The target was a nuclear transport factor 2 family protein from Sphaerisporangium, possibly a single domain of it: MDVIERYFQVAQRQDHEGVAACFSEDGVVVDEGRAYRGRPEIQGWREATAGTWTYTVTVLDTEHLGGQEYKAHTLVRGDFPGGEVKLTFRFTLRDGLIARLHIGEQP

The starting binder was an antibody Fv: VH: EVQLVESGGGLVQPGGSLRLSCAASGFTFSSYIIHWVRQSPGKGLEWVARILVKNGDTRYADSVKGRFTISADTSKNTAYLQMNSLRAEDTAIYYCSREKLGNKSPFDYWGQGTLVTVSS VL: DIQMTQSPILLSASVGDRVTITCRASQDIDNLLAWYQQRTNGSPRLLIYSANKLQSGVPSRFSGSRSGTDFTLTISSLQPEDIADYYCQQLLEYPFTFGAGTKVEIK

A model of the two together, with the target as the first chain:
């Protein structure tokens, strides 16, 4: 199971420590203009967002951008205002782990 | 009302020690990262250290590693900066500031600062 | 470490002028940049986060923008109470680094 697939799997089951373990020691998540740096902050990010909304993430497709960079287009559906949103996850991998993840509303 | 109040600054000789306090009120202390940032005429604003209050995880600027220790006491809603082996270049106004994980506006409140002077 | 090059060091302008302060990051920092105001004998006050988002309680004459690694703080109509030092800060990675500051004064 590649690390991108593992990320979505552990995130879906709310395994916050498992999400952090997908990242390198100094891995970074950038989400809506906020950065979470290193596994302790990444775990905290997941814990802080847990329970606010009930939602699912569906990976619509995955695109290799060249080198160690990948993009996943996703559909997020849930009980938040609007009910759904398309998000793009950009992954930079290093040594089989996620070094950087950027989440945003991008074409 | 959100408040951060620094205290514990003063005049100290090189090689000495001081402990700074950052007393927090008006927010859920355990939900925040507490940062220390210092300001001096020669170096301007310089990030020093931070603690994730919830789990105690810490990080330090290279210039203070091994000499400074950041800690937090949730029962007192207070963060501390223990400064040992002080040097002249540690002379600065020390501010504490907060950052909430999952919140978009970082460093949204700063205390008034406390002056540390390291001089022979 | 990421260096933040801020200019100008000193800005003299008249009340009502549109003023612009710039910061350039030494590498890509995404939109993870904040702007602060510091009045004489005061503490830093957050003005702008995520490069272009206005902090609650900050007058709407303040705005921020980004072009690549160049970031701009704009005051659309300078007021007497805007006399202060202004700093940018990158928030992508530790150590968080600040620009050297811009002193704004009324001529």
């Amino acid at each position: 199971m590649d690390v991108i697939e593992r990320y979505f799997q552990v995130a879906q089951r709310q395994d916050h420590e498992g999400v952090a373990a997908c990242f390198s020691e100094d891995g970074v998540v950038v989400d809506e203009g906020r950065a979470y740096r290193g596994r302790p902050e990444i775990q905290g990010w997941r814990e802080a967002t847990a329970g606010t909304w009930t939602y699912t993430v569906t990976v619509l497709d995955t695109e290799h951008l060249g080198g160690q960079e990948y993009k996943a287009h996703t559909l997020v559906r849930g009980d938040f205002p609007g009910g759904e949103v398309k998000l793009t996850f950009r992954f930079t991998l290093r040594d089989g782990l996620i070094a950087r993840l950027h989440i945003g509303e991008q074409p | 009302e959100v408040q951060l109040v620094e205290s514990g600054g003063g005049l100290v000789q090189p090689g000495g020690s001081l402990r700074l306090s950052c007393a927090a009120s008006g927010f859920t202390f355990s939900s925040y990262i507490i940062h220390w940032v210092r300001q001096s005429p020669g170096k301007g604003l310089e990030w020093v250290a931070r603690i994730l209050v919830k789990n105690g995880d810490t990080r330090y600027a290279d210039s203070v590693k091994g000499r400074f220790t950041i800690s937090a006491d949730t029962s007192k809603n207070t963060a501390y900066l223990q400064m040992n082996s002080l040097r002249a270049e540690d002379t600065a106004i020390y501010y504490c500031s907060r950052e909430k994980l999952g919140n978009k506006s970082p460093f949204d409140y700063w205390g008034q600062g406390t002056l540390v002077t390291v001089s022979s | 470490d990421i260096q933040m090059t801020q200019s100008p060091i000193l800005l003299s302008a008249s009340v009502g002028d549109r003023v612009t302060i710039t910061c350039r990051a030494s590498q890509d920092i995404d939109n993870l940049l904040a702007w602060y105001q510091q009045r004489t004998n005061g503490s830093p006050r957050l003005l702008i986060y995520s490069a272009n988002k206005l902090q609650s309680g900050v007058p709407s004459r303040f705005s921020g923008s980004r072009s690549g690694t160049d970031f701009t703080l704009t005051i659309s109509s300078l007021q007497p109470e805007d006399i202060a030092d202004y700093y940018c800060q990158q928030l992508l990675e530790y150590p968080f680094t600040f620009g050297a500051g811009t002193k704004v004064e009324i001529k």

The site combined a helical stretch (P40, E41, Q43, G44, E47), strand residues (V30, R34 to R37, R100, H102) and a loop carrying E32 and G33. The heavy chain covered the helix and reached over to R34, while the light chain lay mostly along the strands. Antibody residues are marked heavy or light and numbered sequentially along each chain; unmarked residues belong to the target. All structures and binding effects described here were computed, not measured.

## Variant 1: heavy K104S, light Y94L

Heavy K104 lay against R34 and formed a salt bridge with E32, while light Y94 rested on R37 and E41, hydrogen bonding to the latter. Changing both was predicted to impair binding, so the starting design remained the running best. Serine kept only the R34 contact, and leucine merely grazed R37. The lost polar contacts probably mattered, though neither change could be singled out.

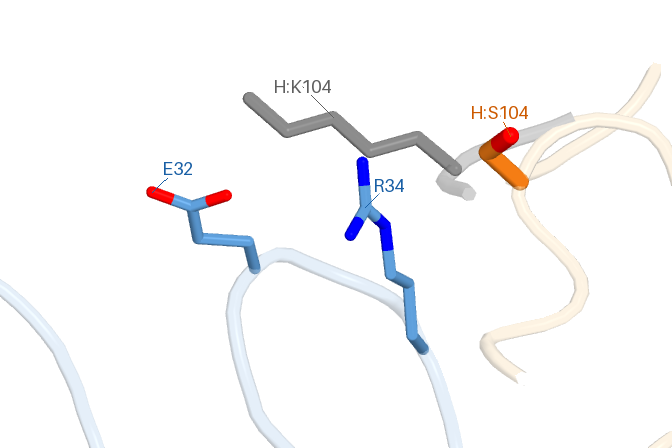
Heavy K104S near E32 and R34, with the old side chain gray, the new one orange and target residues blue. Each close-up shows one of several predicted models, with close polar atoms joined by dashes; the text goes by what most predictions agree on, which may be fewer bonds.

## Variant 2: light D30Y

Light D30 hydrogen bonded to H102. Tyrosine here was predicted to diminish binding sharply and was dropped. The ring lay across V30, R100 and H102, but the hydrogen bond disappeared, as did one from the light L92 backbone to R37. In this setting, packing apparently did not replace a carboxylate beside a basic patch.

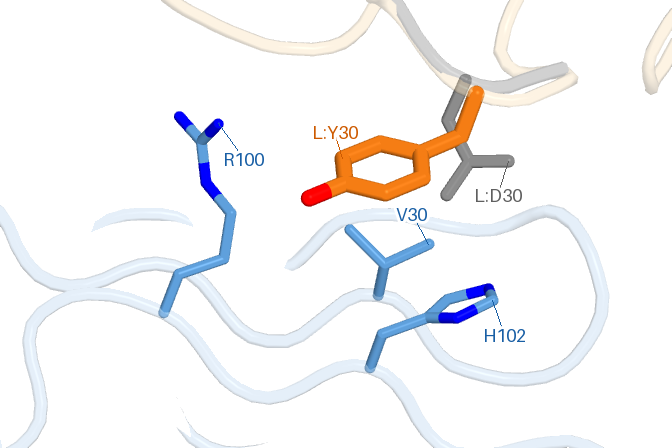
Light D30Y with V30, R100 and H102.

## Variant 3: heavy K104E

This change reversed the charge of the lysine paired with E32. It was predicted to be harmless, though not helpful, and was not kept. Glutamate only brushed R34, while heavy E99 gained a salt bridge with R37. The E32 pairing thus looked dispensable, which cast suspicion on light Y94L in variant 1.

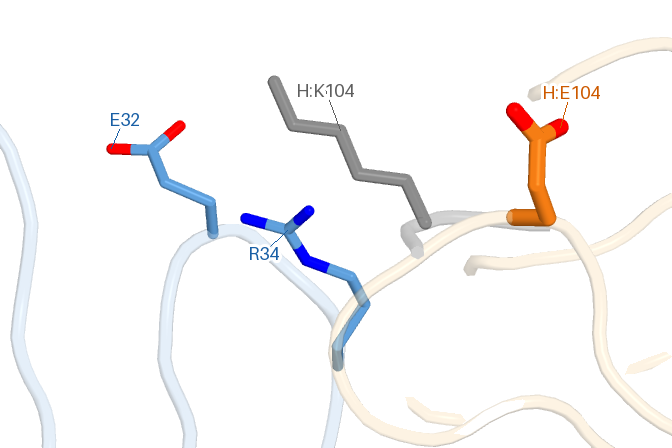
Heavy K104E with E32 and R34.

## Variant 4: heavy N103G

Heavy N103, in CDR-H3, hydrogen bonded to R34 through its backbone. Removing its side chain was predicted to improve binding, making this the running best. Glycine kept that bond, and the light L92 bond to R37 was lost, so the contacts did not explain the gain. Glycine may have let the loop adopt its bound shape with less strain.

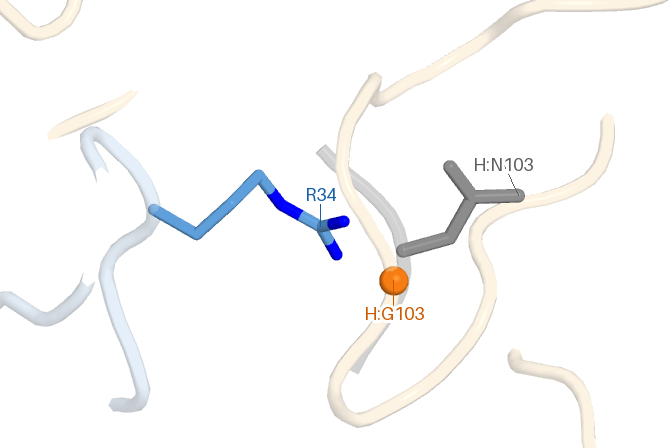
Heavy N103G beside R34.

## Variant 5: light S50Y

The hydroxyl of light S50 hydrogen bonded to the backbone of G33. Tyrosine was expected to hurt badly, and serine stayed. The ring leaned on G33 without making the bond, probably because its hydroxyl sat too far out for a backbone so close.

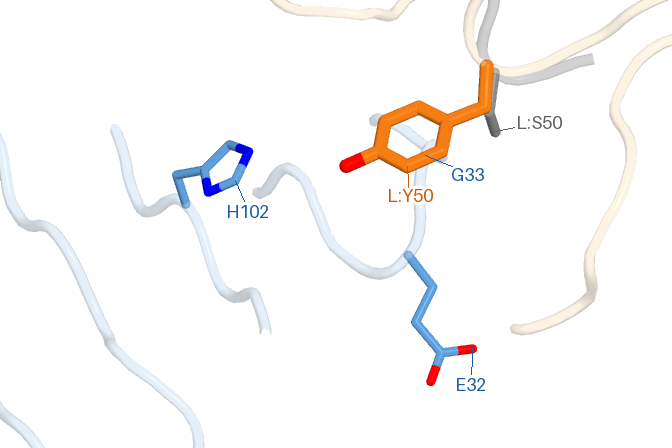
Light S50Y with E32, G33 and H102.

## Variant 6: heavy L52F, heavy G102M

Heavy L52 sat against P40 and E41, and the heavy G102 backbone hydrogen bonded to Y36. Enlarging both was predicted to be very harmful, and the pair was discarded. The complex could not be modelled with confidence, leaving no new contacts to read. Either side chain might have crowded the target.

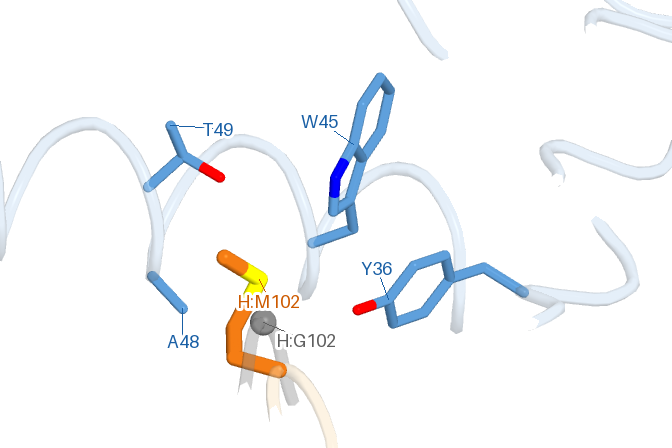
Heavy G102M with Y36, W45, A48 and T49.

## Variant 7: heavy K54R, heavy N55T

Heavy K54 formed a salt bridge with E47, and heavy N55 just reached P40. The two changes left predicted binding essentially unchanged and were not adopted. Arginine only skimmed E47, and threonine made no lasting contact. The bridge may have contributed little, as is common for exposed ion pairs.

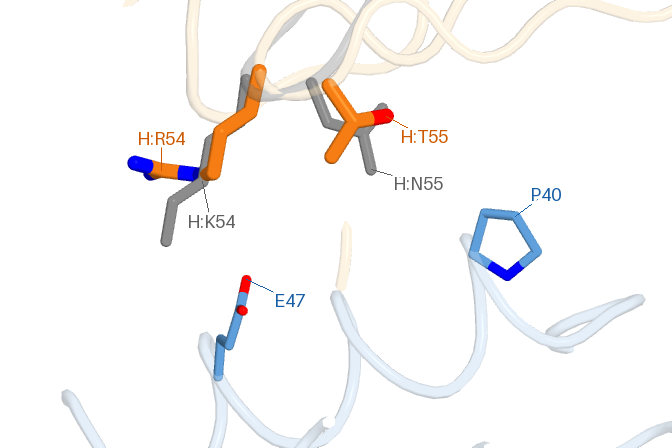
Heavy K54R and N55T with P40 and E47.

## Variant 8: heavy L101Y

Heavy L101 nestled against Y36 and G44. Tyrosine was predicted to impair binding severely, so leucine stayed. The new side chain actually touched more, adding E41 and hydrogen bonding to the backbone of E41 and W45. However, the heavy K54 bridge to E47 and the light S50 bond to G33 both vanished, suggesting that fitting the ring had displaced other loops.

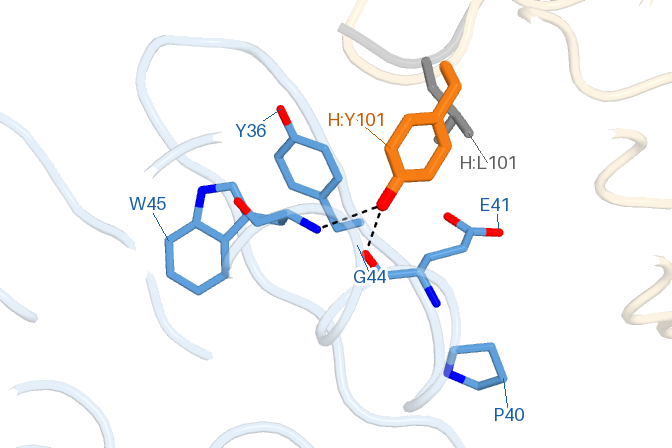
Heavy L101Y with Y36, E41, G44 and W45, the old binder laid onto the new pose.

## Variant 9: light L32I

Light L32 covered V30, G33, R34 and A35. Its isomer isoleucine was predicted to boost binding and joined heavy N103G in the running best. It gave up V30 but held the rest, while heavy I33 came to rest on E41. Branching nearer the backbone may have suited this shallow surface and let the Fv settle differently.

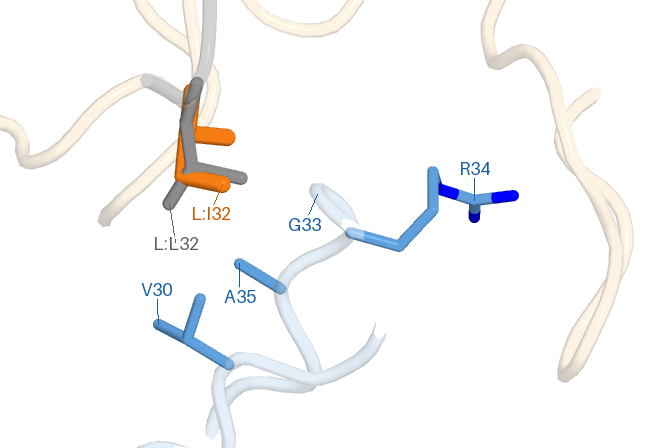
Light L32I with V30, G33, R34 and A35.

## Variant 10: heavy P106H

Heavy P106 lay against R34. Histidine was expected to hurt considerably and was rejected. It found no stable partner, and although heavy K104 and S105 gained hydrogen bonds to the target backbone, heavy E99 lost its salt bridge with R34 and heavy K100 its backbone bond to the same residue. Proline had probably been holding CDR-H3 in shape around that arginine.

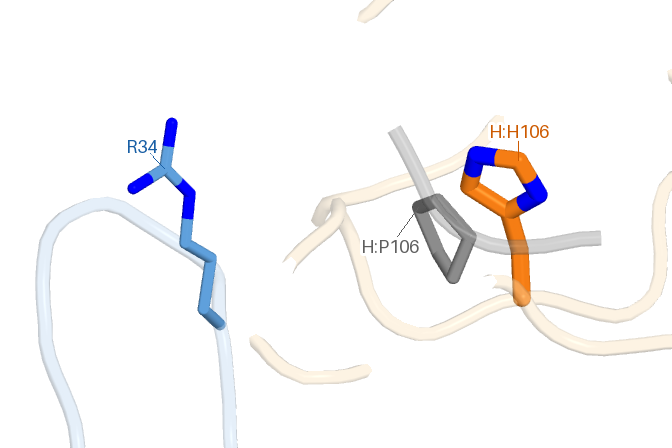
Heavy P106H beside R34.

## Variant 11: light D30Y

This change returned in the current running best, where light D30 formed a salt bridge with R100. This time it was predicted to be harmless, but it brought no gain and was not kept. Tyrosine again covered V30, R100 and H102, so its own contacts did not explain the contrast with variant 2. The cost of losing the aspartate seemed to depend on the background, perhaps on nearby light I32.

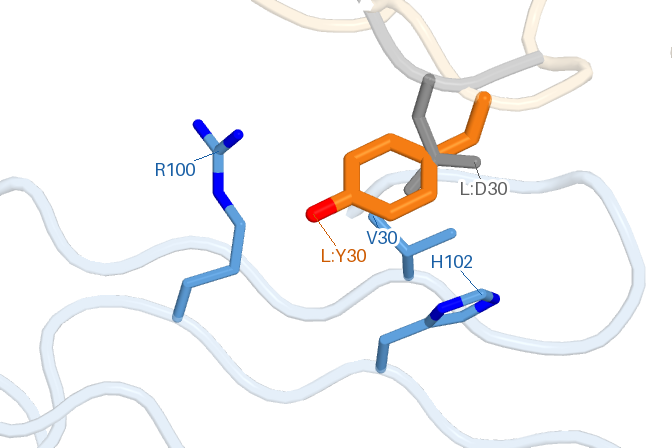
Light D30Y against V30, R100 and H102.

## Variant 12: heavy P106R

Arginine took the place of the proline that rested on R34. Binding was predicted to diminish greatly, and proline was retained. Arginine made no persistent contact, CDR-H3 rearranged its contacts around E32 to R34, and the heavy K54 bridge to E47 broke. Together with the histidine result, this pointed to a structural role for proline.

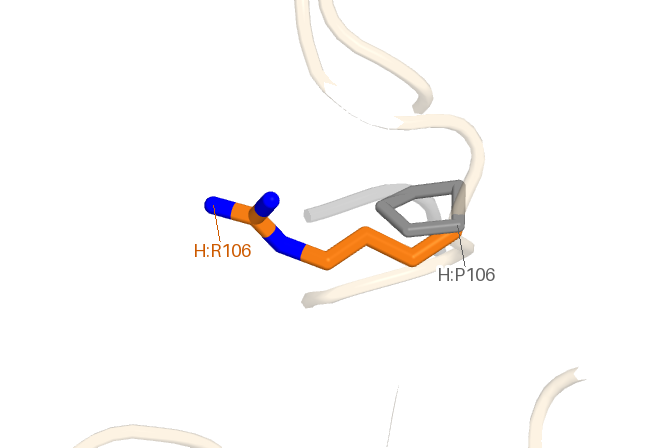
Heavy P106R, with the old binder laid onto the new pose.

## Variant 13: heavy S105G, light D28N

Heavy S105 made only glancing contact with R34, and light D28 had no consistent partner. Changing them was expected neither to help nor to hurt, and the running best stood. Neither new residue engaged the target, consistent with both positions being peripheral.

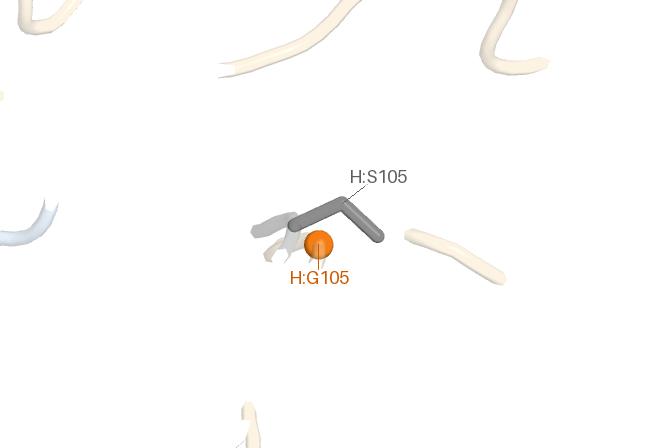
Close-up of heavy S105G.

## Variant 14: heavy N55F, light L92W

Heavy N55 hardly reached P40, and light L92 hovered loosely over V28, V30, A35, R37 and R100. The two aromatics were predicted to improve binding and entered the running best. Phenylalanine settled on P40, Q43 and G44, while tryptophan covered V30, A35 and R100 and regained the backbone bond to R37. Heavy R59 also gained a hydrogen bond to the R37 backbone, though heavy E99 lost its bridge to that residue. Both rings probably filled spare room, but their contributions could not be separated.

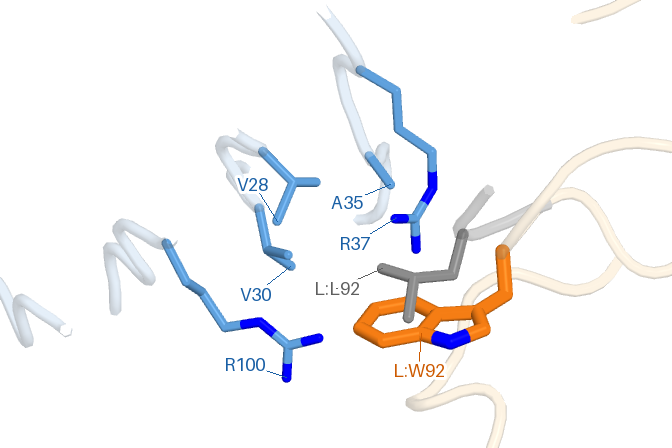
Light L92W with V28, V30, A35, R37 and R100.

## Variant 15: heavy R59P, light Y94R

Heavy R59 hydrogen bonded to the R37 backbone, and light Y94 to E41. Replacing both was predicted to be highly harmful, and neither change was kept. The Fv adopted a different pose, with proline off the target and the new arginine paired with E63, close to the like charge of K71. Losing both hydrogen bonds may have unseated it, as might proline distorting CDR-H2.

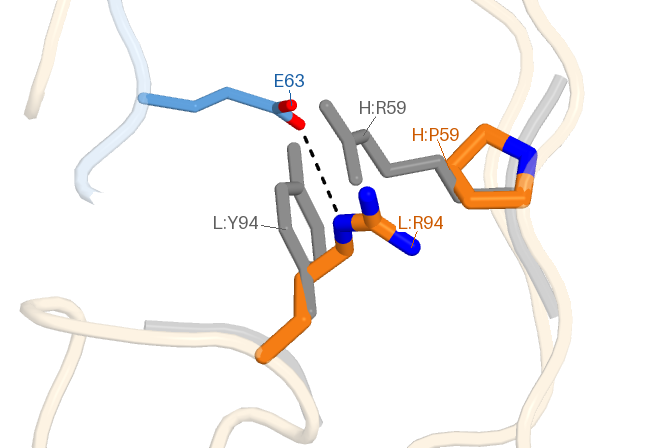
Light Y94R and heavy R59P with E63, the old binder laid onto the new pose.

## Variant 16: heavy L52W

Heavy L52 still sat on P40 and E41. Tryptophan was predicted to impair binding drastically, so leucine remained. As with the phenylalanine in variant 6, no reliable pose emerged. This time the change stood alone, suggesting that the space against the helix was too tight for a large ring.

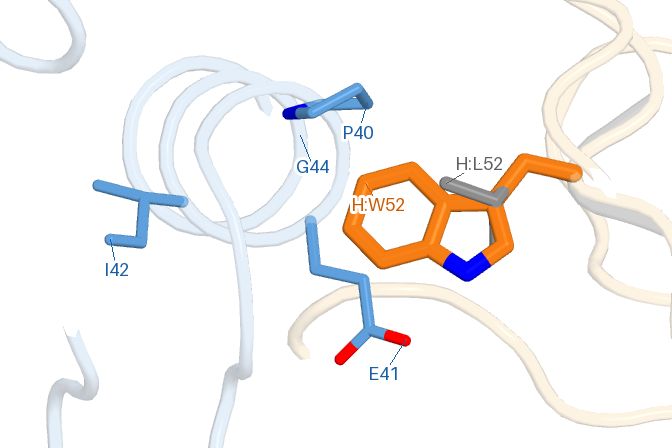
Heavy L52W with P40, E41, I42 and G44, the variant laid onto the earlier design's pose.

## Variant 17: light E93D

Light E93 lay alongside R37. Shortening it to aspartate made no appreciable difference to predicted binding, and glutamate stayed. Aspartate kept the contact and added a salt bridge with R37, whose benefit may have been offset by the cost of shedding water.

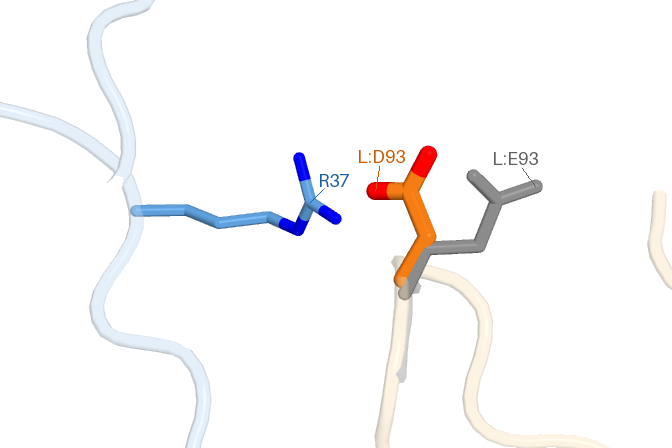
Light E93D beside R37.

## The final design

The best design was variant 14, carrying heavy N55F and N103G with light L32I and L92W. It was predicted to bind far better than the start, with a confidently modelled interface.

Its sequence was: VH: EVQLVESGGGLVQPGGSLRLSCAASGFTFSSYIIHWVRQSPGKGLEWVARILVKFGDTRYADSVKGRFTISADTSKNTAYLQMNSLRAEDTAIYYCSREKLGGKSPFDYWGQGTLVTVSS VL: DIQMTQSPILLSASVGDRVTITCRASQDIDNILAWYQQRTNGSPRLLIYSANKLQSGVPSRFSGSRSGTDFTLTISSLQPEDIADYYCQQLWEYPFTFGAGTKVEIK

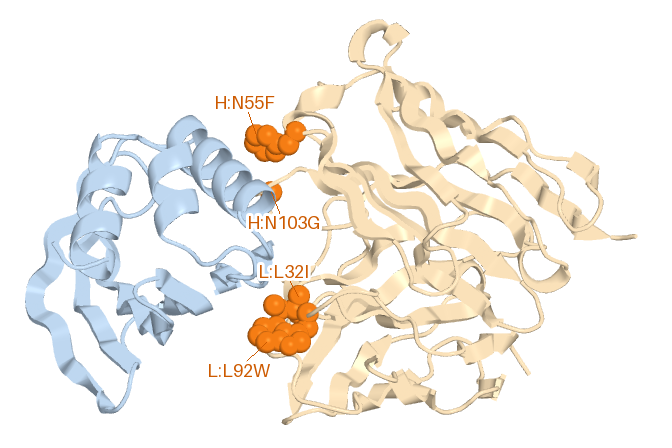
The final complex, with the target pale blue, the binder pale orange and side chains that differ from the start as orange spheres.

The predictions favored a binder that gripped both the helix and the strands. On the helix, that meant leucine at heavy 52 against P40 and E41, leucine at heavy 101 against G44, and heavy R50 and light Y94 as polar partners for E41. Along G33 to A35, they favored isoleucine at light 32 and a small hydroxyl at light 50, with heavy E99 pairing with R34 and heavy R59 bonding to the R37 backbone. CDR-H3 did best with glycine at heavy 103 and proline at heavy 106.

Aromatics were favored, as a pair, where contact had been loose: heavy 55 over P40 to G44, and light 92 over V30, A35 and R100. The predictions argued against large rings at the already close-fitting heavy 52, heavy 101 and light 50, against replacing heavy P106, and against changes that included light Y94. Aspartate was the safer choice at light 30, while salt bridges from heavy 54, heavy 104 and light 93 appeared to count for little.